The site on this TlpA family protein disulfide reductase from Leifsonia poses a problem of mixed chemistry. It consists mostly of loops, where leucine and proline side chains lie among acidic groups and exposed backbone, so a binder has to cover nonpolar surface without stranding polar atoms. The binder here is a nanobody. All structures and binding effects are computed predictions, not measurements, and may be mistaken.

Target sequence: MPNNKPALFYFFTASCSSCVTGAKSVGAGVAKAGSGVQAVAVDLDPGEPVNIINGFMQDVGNPPLSVVRDDGTLLKRFNVDALGLTMVLDRAGRVVYRGVDPSAAQTAQAIAAAGS

Starting nanobody: QVQLQESGGGLVQPGGSLRLSCAASGSSFIIINMGWYRQVPGKERELVATIYGNGKTYFADSARGRFTISRGNAKNTVYLQMNNLKPEDTAVYYCWSLYKGGLISTTWGQGTQVTVSS

Predicted structure:
Amino acid sequence: MPNNKPALFYFFTASCSSCVTGAKSVGAGVAKAGSGVQAVAVDLDPGEPVNIINGFMQDVGNPPLSVVRDDGTLLKRFNVDALGLTMVLDRAGRVVYRGVDPSAAQTAQAIAAAGS
Amino acid sequence: QVQLQESGGGLVQPGGSLRLSCAASGSSFIIINMGWYRQVPGKERELVATIYGNGKTYFADSARGRFTISRGNAKNTVYLQMNNLKPEDTAVYYCWSLYKGGLISTTWGQGTQVTVSS
């Protein structure tokens, strides 16, 4: 499944205020791509309570991203240097986009480019 | 690169109080989140309390109403005040932090034992 379409990672914590705007924009871009992307929101706090995460996701409009709590593995693998970091990988796992707080249009464009 | 040093653990009778401290040290870092977990042997670590960079706090149900979390003036030290302690609070308490020092990273302290028994 993941190897058949692009992947998107969005790195956040539920206490990150700038992530509210960023997650809305990224979510809108992911929604435009529909089933053309496997999108994951990565909470960098491994113990962040589920009710707090759910509250954040509701506040940002329940975007079509699966949510995971990172144990540090993705943080290290992708050299995450900012909250709101967004990465898009093509079907071969190559990084084709890396940016902080992309717009919905930028997000959708990155997903489309990763799929071609 | 950030190191966490816990202190303040010990043996206390039920109903007593303890104050745990956690000091973060290193060069050129910013704390994003800081908090306390605890672990009973044979169980996974569980969150006790978090203080966020914006000053907001969170408490697990088991701690709410009995524990408080605060940050020192320099913001690199966090305190967990534990009141009305119960035998069920017996655990190793670990300080944890999410921080930025160029890259974003996580770190754990070594743990401090809290034992509540008569």

Numbering is sequential along each chain and follows no antibody scheme. Target residues are labelled as such; all others belong to the nanobody. Each candidate is compared with the working design, the best so far, which is initially the starting nanobody.

The first candidate combines L98I and L103M in CDR3, where L98 rests against target L44 and L103 against target N79 and D81. The modelled interaction gets much weaker. Both new side chains keep those partners, but I104 loses target L44, suggesting a shift in the loop. The pair is dropped.

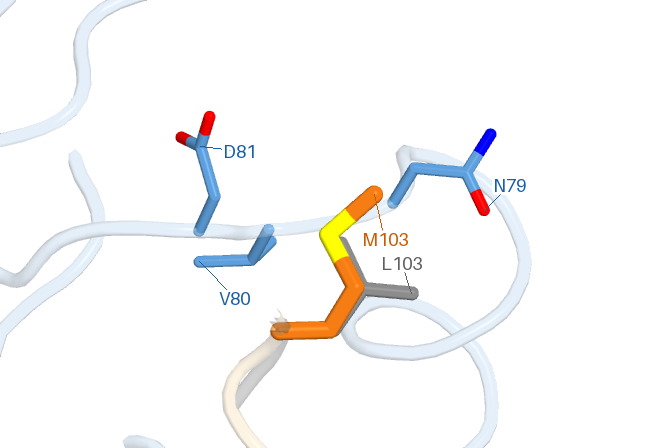
L103M beside target N79, V80 and D81, with the old side chain gray, the new one orange and target residues blue. Each close-up shows one of several predicted models, with close polar atoms joined by dashes; the text counts only contacts that most of the models share.

I32V shortens a CDR1 residue that only grazes target L83. The result is a much weaker modelled interaction. Valine brushes target T13 and L83, while I104 loses its contact with target L83. The missing methyl group may help support the neighbouring CDR3 packing.

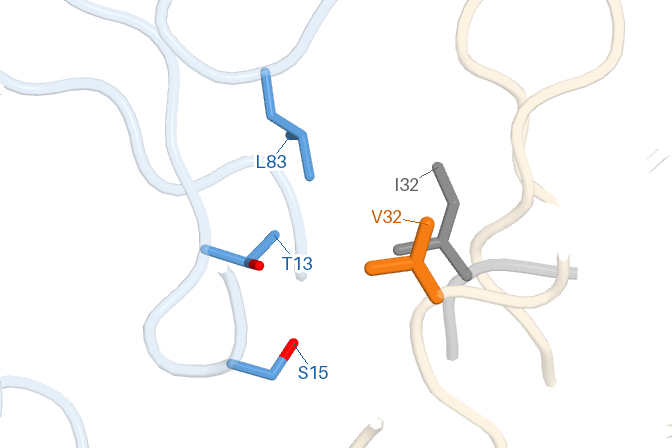
I32V with target T13, S15 and L83.

I104A and T106I come together in CDR3. I104 nestles among target L44, L75 and V80 through L83, and forms a backbone hydrogen bond with target V80; T106 lightly touches target L44 and L75. The modelled interaction weakens sharply, and the nanobody cannot be placed reliably. Alanine would leave much of that hydrophobic pocket empty, though T106I may also contribute.

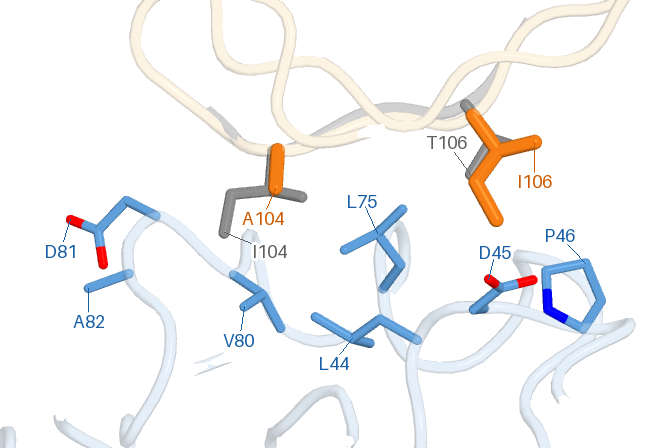
I104A and T106I laid onto the earlier design's pose, near target L44, P46, L75 and V80.

Y58S removes a CDR2 ring that lies against target P49, and L98F enlarges the residue meeting target L44. Together they make the modelled interaction much weaker, with no dependable binding geometry. Lost tyrosine-proline packing or crowding by phenylalanine could each be responsible.

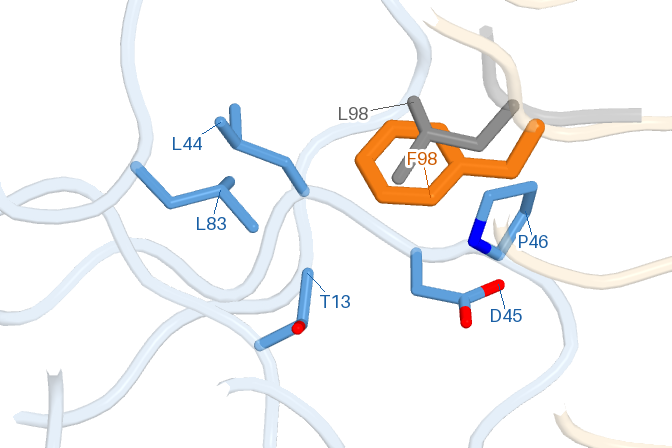
L98F near target T13, L44, D45, P46 and L83.

L103I changes only the branching of the side chain lying across target N79 and D81. The modelled interaction becomes far weaker, and its geometry uncertain. Since the isomers are similarly hydrophobic, shape probably matters here: isoleucine branches closer to the backbone.

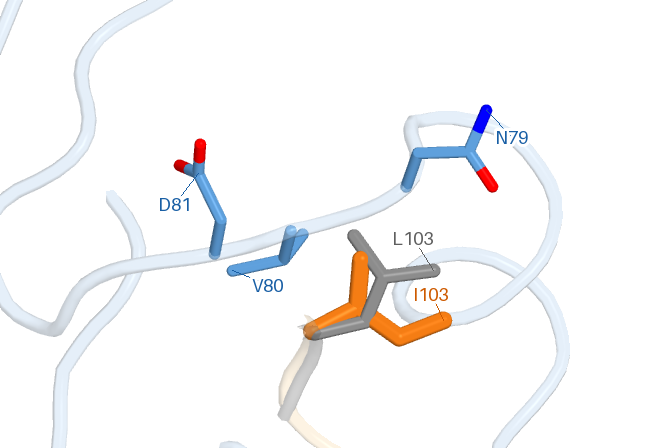
L103I beside target N79, V80 and D81.

Y58M and L98M put flexible methionines in place of the residues contacting target P49 and L44, respectively. The modelled interaction gets weaker. M58 meets target I52 instead, and M98 reaches target T13, L44 and D45, but L47 loses target P49 and I104 loses target L44. The new contacts apparently fail to repay the disturbed packing.

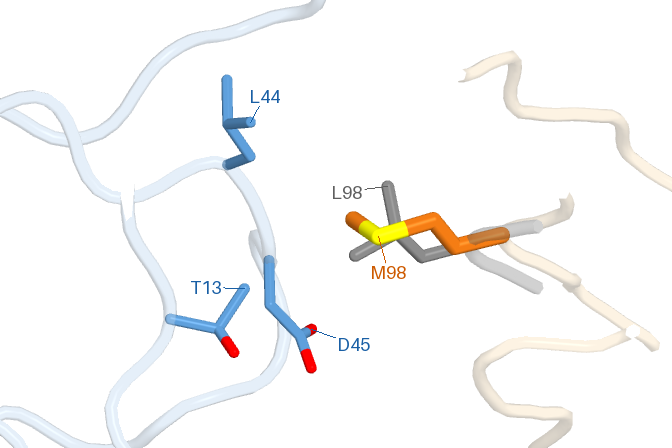
L98M with target T13, L44 and D45.

L98I, at the contact with target L44, is next paired with G102D, at a CDR3 glycine that skims target D81. This candidate has a much weaker modelled interaction. Its contacts are essentially unchanged and do not explain why. Repulsion between the aspartates, lost glycine flexibility and the branching of I98 are all possible causes.

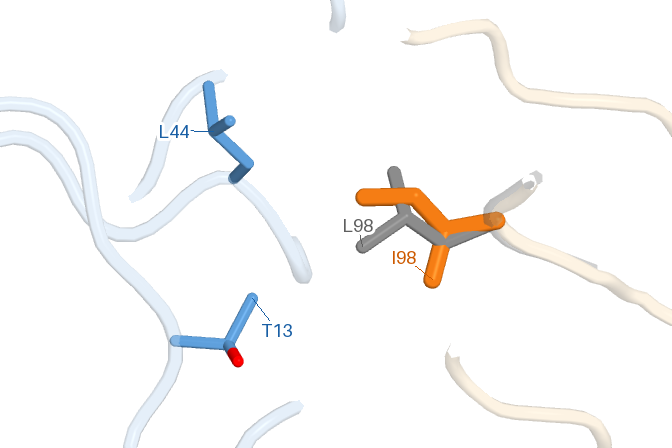
L98I near target T13 and L44.

Y52G and L98G remove the side chains that meet target S15, from CDR2, and target L44, from CDR3. The modelled interaction is greatly weakened, and no clear arrangement of the complex emerges. Two glycines probably both sacrifice packing and loosen the loops.

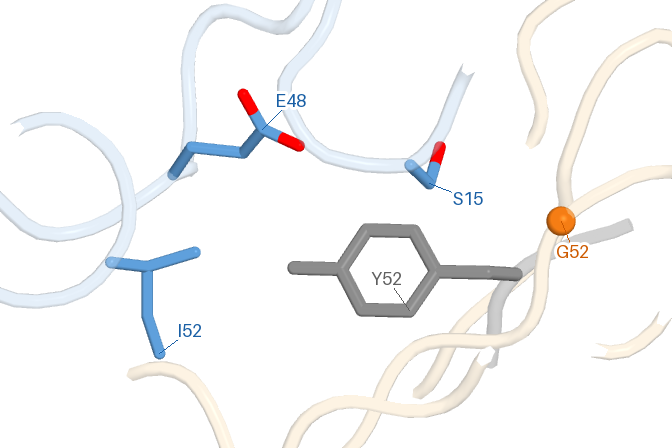
Y52G near target S15, E48 and I52.

S28T adds a methyl group to a CDR1 residue with no lasting target contact. The modelled interaction stays about the same. Threonine also remains clear of the target, which probably explains the indifference, and the mutation is not kept.

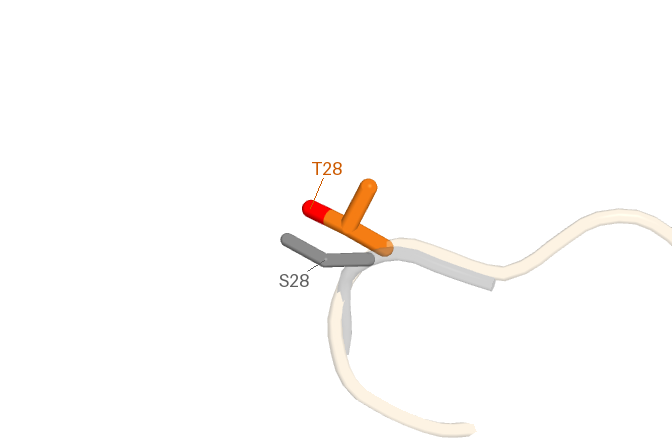
S28T, with no target residue close enough to be drawn.

Another candidate joins L98I to T106N, altering the contact with target L44 and a marginal one with target L44 and L75. Again the modelled interaction gets much weaker. I98 retains target L44, N106 skims target D71, G72 and L75, and Y52 gains target E48. These contacts offer no clear explanation. L98I recurs in much weaker candidates, but never alone, so its role is unresolved.

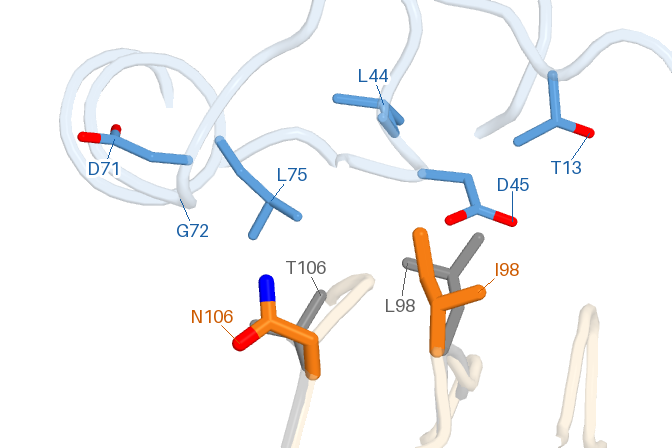
L98I and T106N with target L44, D71, G72 and L75.

L103M by itself replaces the leucine against target N79 and D81. It leaves the modelled interaction far weaker. Methionine keeps target N79 but loses D81, and this mutation alone could account for the first candidate's result. Taken with L103I, it suggests a surface that suits leucine's particular shape.

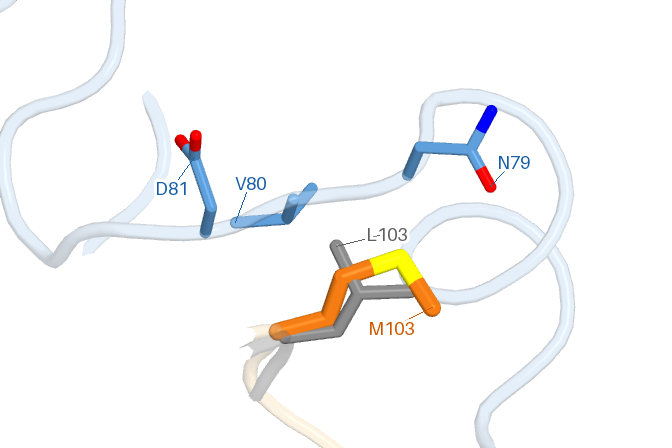
L103M beside target N79, V80 and D81.

N54L makes a CDR2 residue at the edge of target S15 nonpolar, while I104V trims the side chain in the pocket lined by target L75, V80 and L83. The modelled interaction weakens greatly, leaving the nanobody's placement unresolved. Valine may underfill the pocket, but the effect cannot be separated from that of N54L.

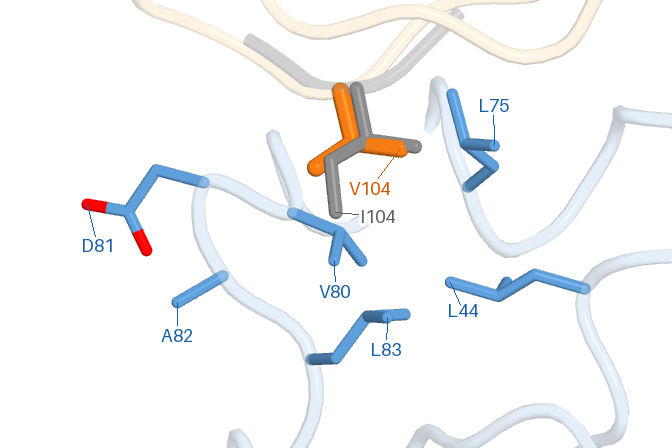
I104V among target L44, L75, V80, D81, A82 and L83.

Y52R and N54S change CDR2 where tyrosine leans on target S15 and asparagine just reaches it. A much weaker modelled interaction follows, without a trustworthy structure of the complex. The pair may reshape the loop, though neither mutation can be singled out.

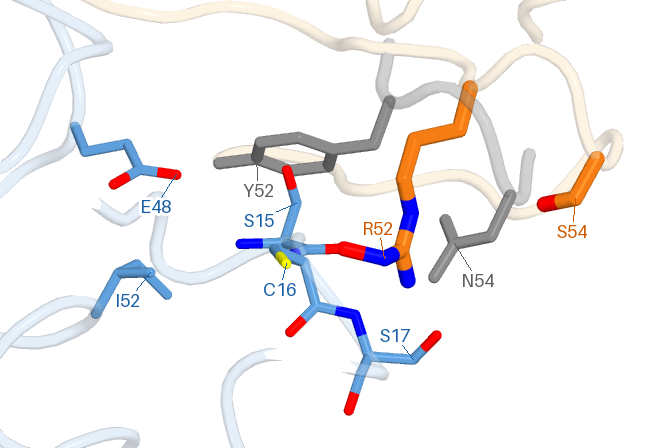
Y52R and N54S near target S15, C16, S17, E48 and I52.

G102M and L103P alter adjacent CDR3 residues, the glycine grazing target D81 and the leucine covering target N79 and D81. The modelled interaction gets far weaker, and no binding mode is well defined. Replacing glycine and adding proline both restrict the backbone, which could distort the loop just before I104.

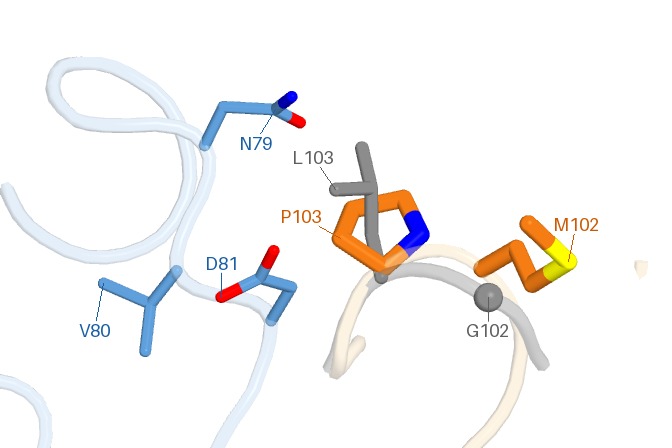
G102M and L103P near target N79, V80 and D81.

S105E introduces a negative charge at a CDR3 position in slight contact with target L75. The modelled interaction gets stronger. Glutamate makes the same marginal contact, so its direct partners do not explain the gain. S105E is carried forward into the working design.

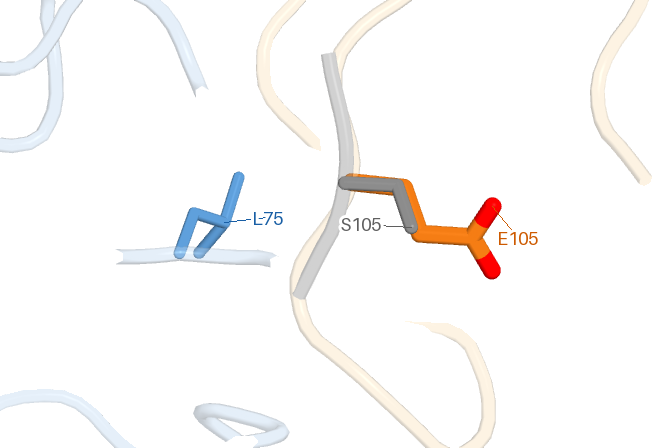
S105E near target L75.

On this background, Y52R is combined with T106L. Y52 here rests on target S15 and hydrogen-bonds to target E48, while T106 just reaches target L75. The modelled interaction becomes stronger still, and both mutations join the working design.

R52 lies against target S15 and I52, without the bond to target E48, and L106 meets target P46. Framework Y37 also settles against target P46 and moves its hydrogen bond to that residue's backbone from target G47. N33 gains packing with target D45, while I104 loses target L44. Better nonpolar cover of the proline is a plausible cause, but neither mutation is isolated. Y52R's earlier showing with N54S suggests that context matters.

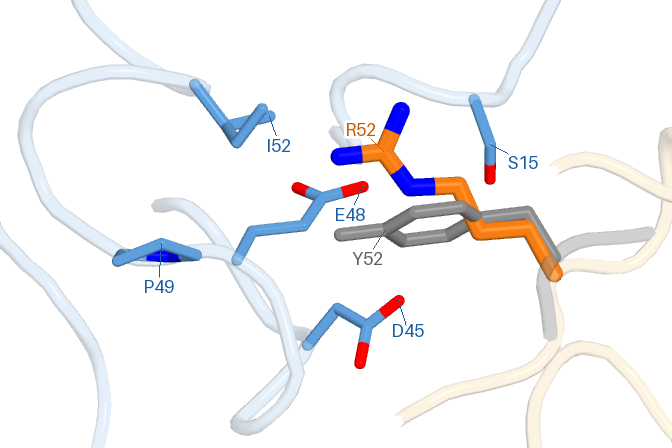
Y52R with target S15, D45, E48, P49 and I52.

I104L rebranches the side chain that now contacts target L75 and V80 through L83. The modelled interaction weakens. Leucine preserves the backbone hydrogen bond to target V80 but loses target D81, implying a poorer fit despite equal size. Isoleucine stays.

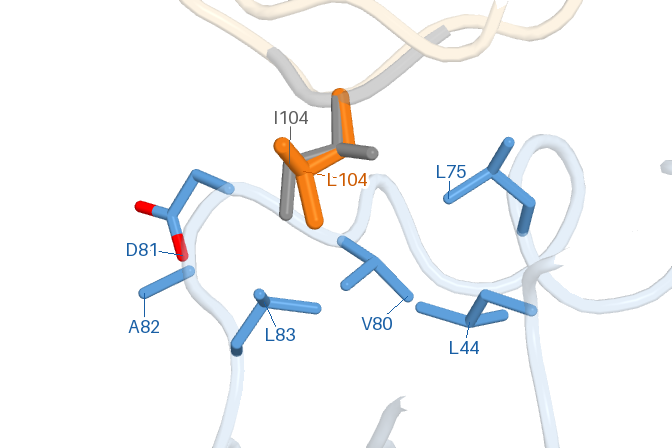
I104L among target L44, L75, V80, D81, A82 and L83.

The best design overall carries Y52R, S105E and T106L. Its modelled interaction is much stronger than the starting nanobody's, and its interface is predicted with confidence.

Final nanobody: QVQLQESGGGLVQPGGSLRLSCAASGSSFIIINMGWYRQVPGKERELVATIRGNGKTYFADSARGRFTISRGNAKNTVYLQMNNLKPEDTAVYYCWSLYKGGLIELTWGQGTQVTVSS

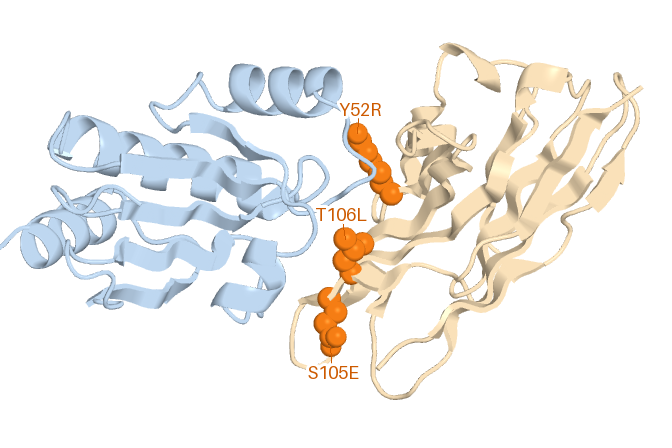
The final complex, with the target pale blue, the nanobody pale orange and side chains that differ from the start as orange spheres.

The predictions favor a closely fitted CDR3: leucine at 103 against target N79 and D81, and isoleucine at 104 among target L75 and V80 through L83, with its backbone bonded to target V80. K100 adds a hydrogen bond to the backbone of target D81. They also favor aromatic and aliphatic cover for the target's prolines, with Y37, W96, L106 and W108 on target P46, and L47 and Y58 on target P49. Beside these, N33 hydrogen-bonds to target D45 and L98 covers target L44 and D45. Glutamate is favored at 105, and arginine at 52 accompanies leucine at 106 in the best design.

The changes to avoid, on these predictions, are shortening I32 and exchanging L103 or I104 even for similar hydrophobic residues. Replacing Y58 or L98 also looks risky, although that evidence comes only from paired mutations.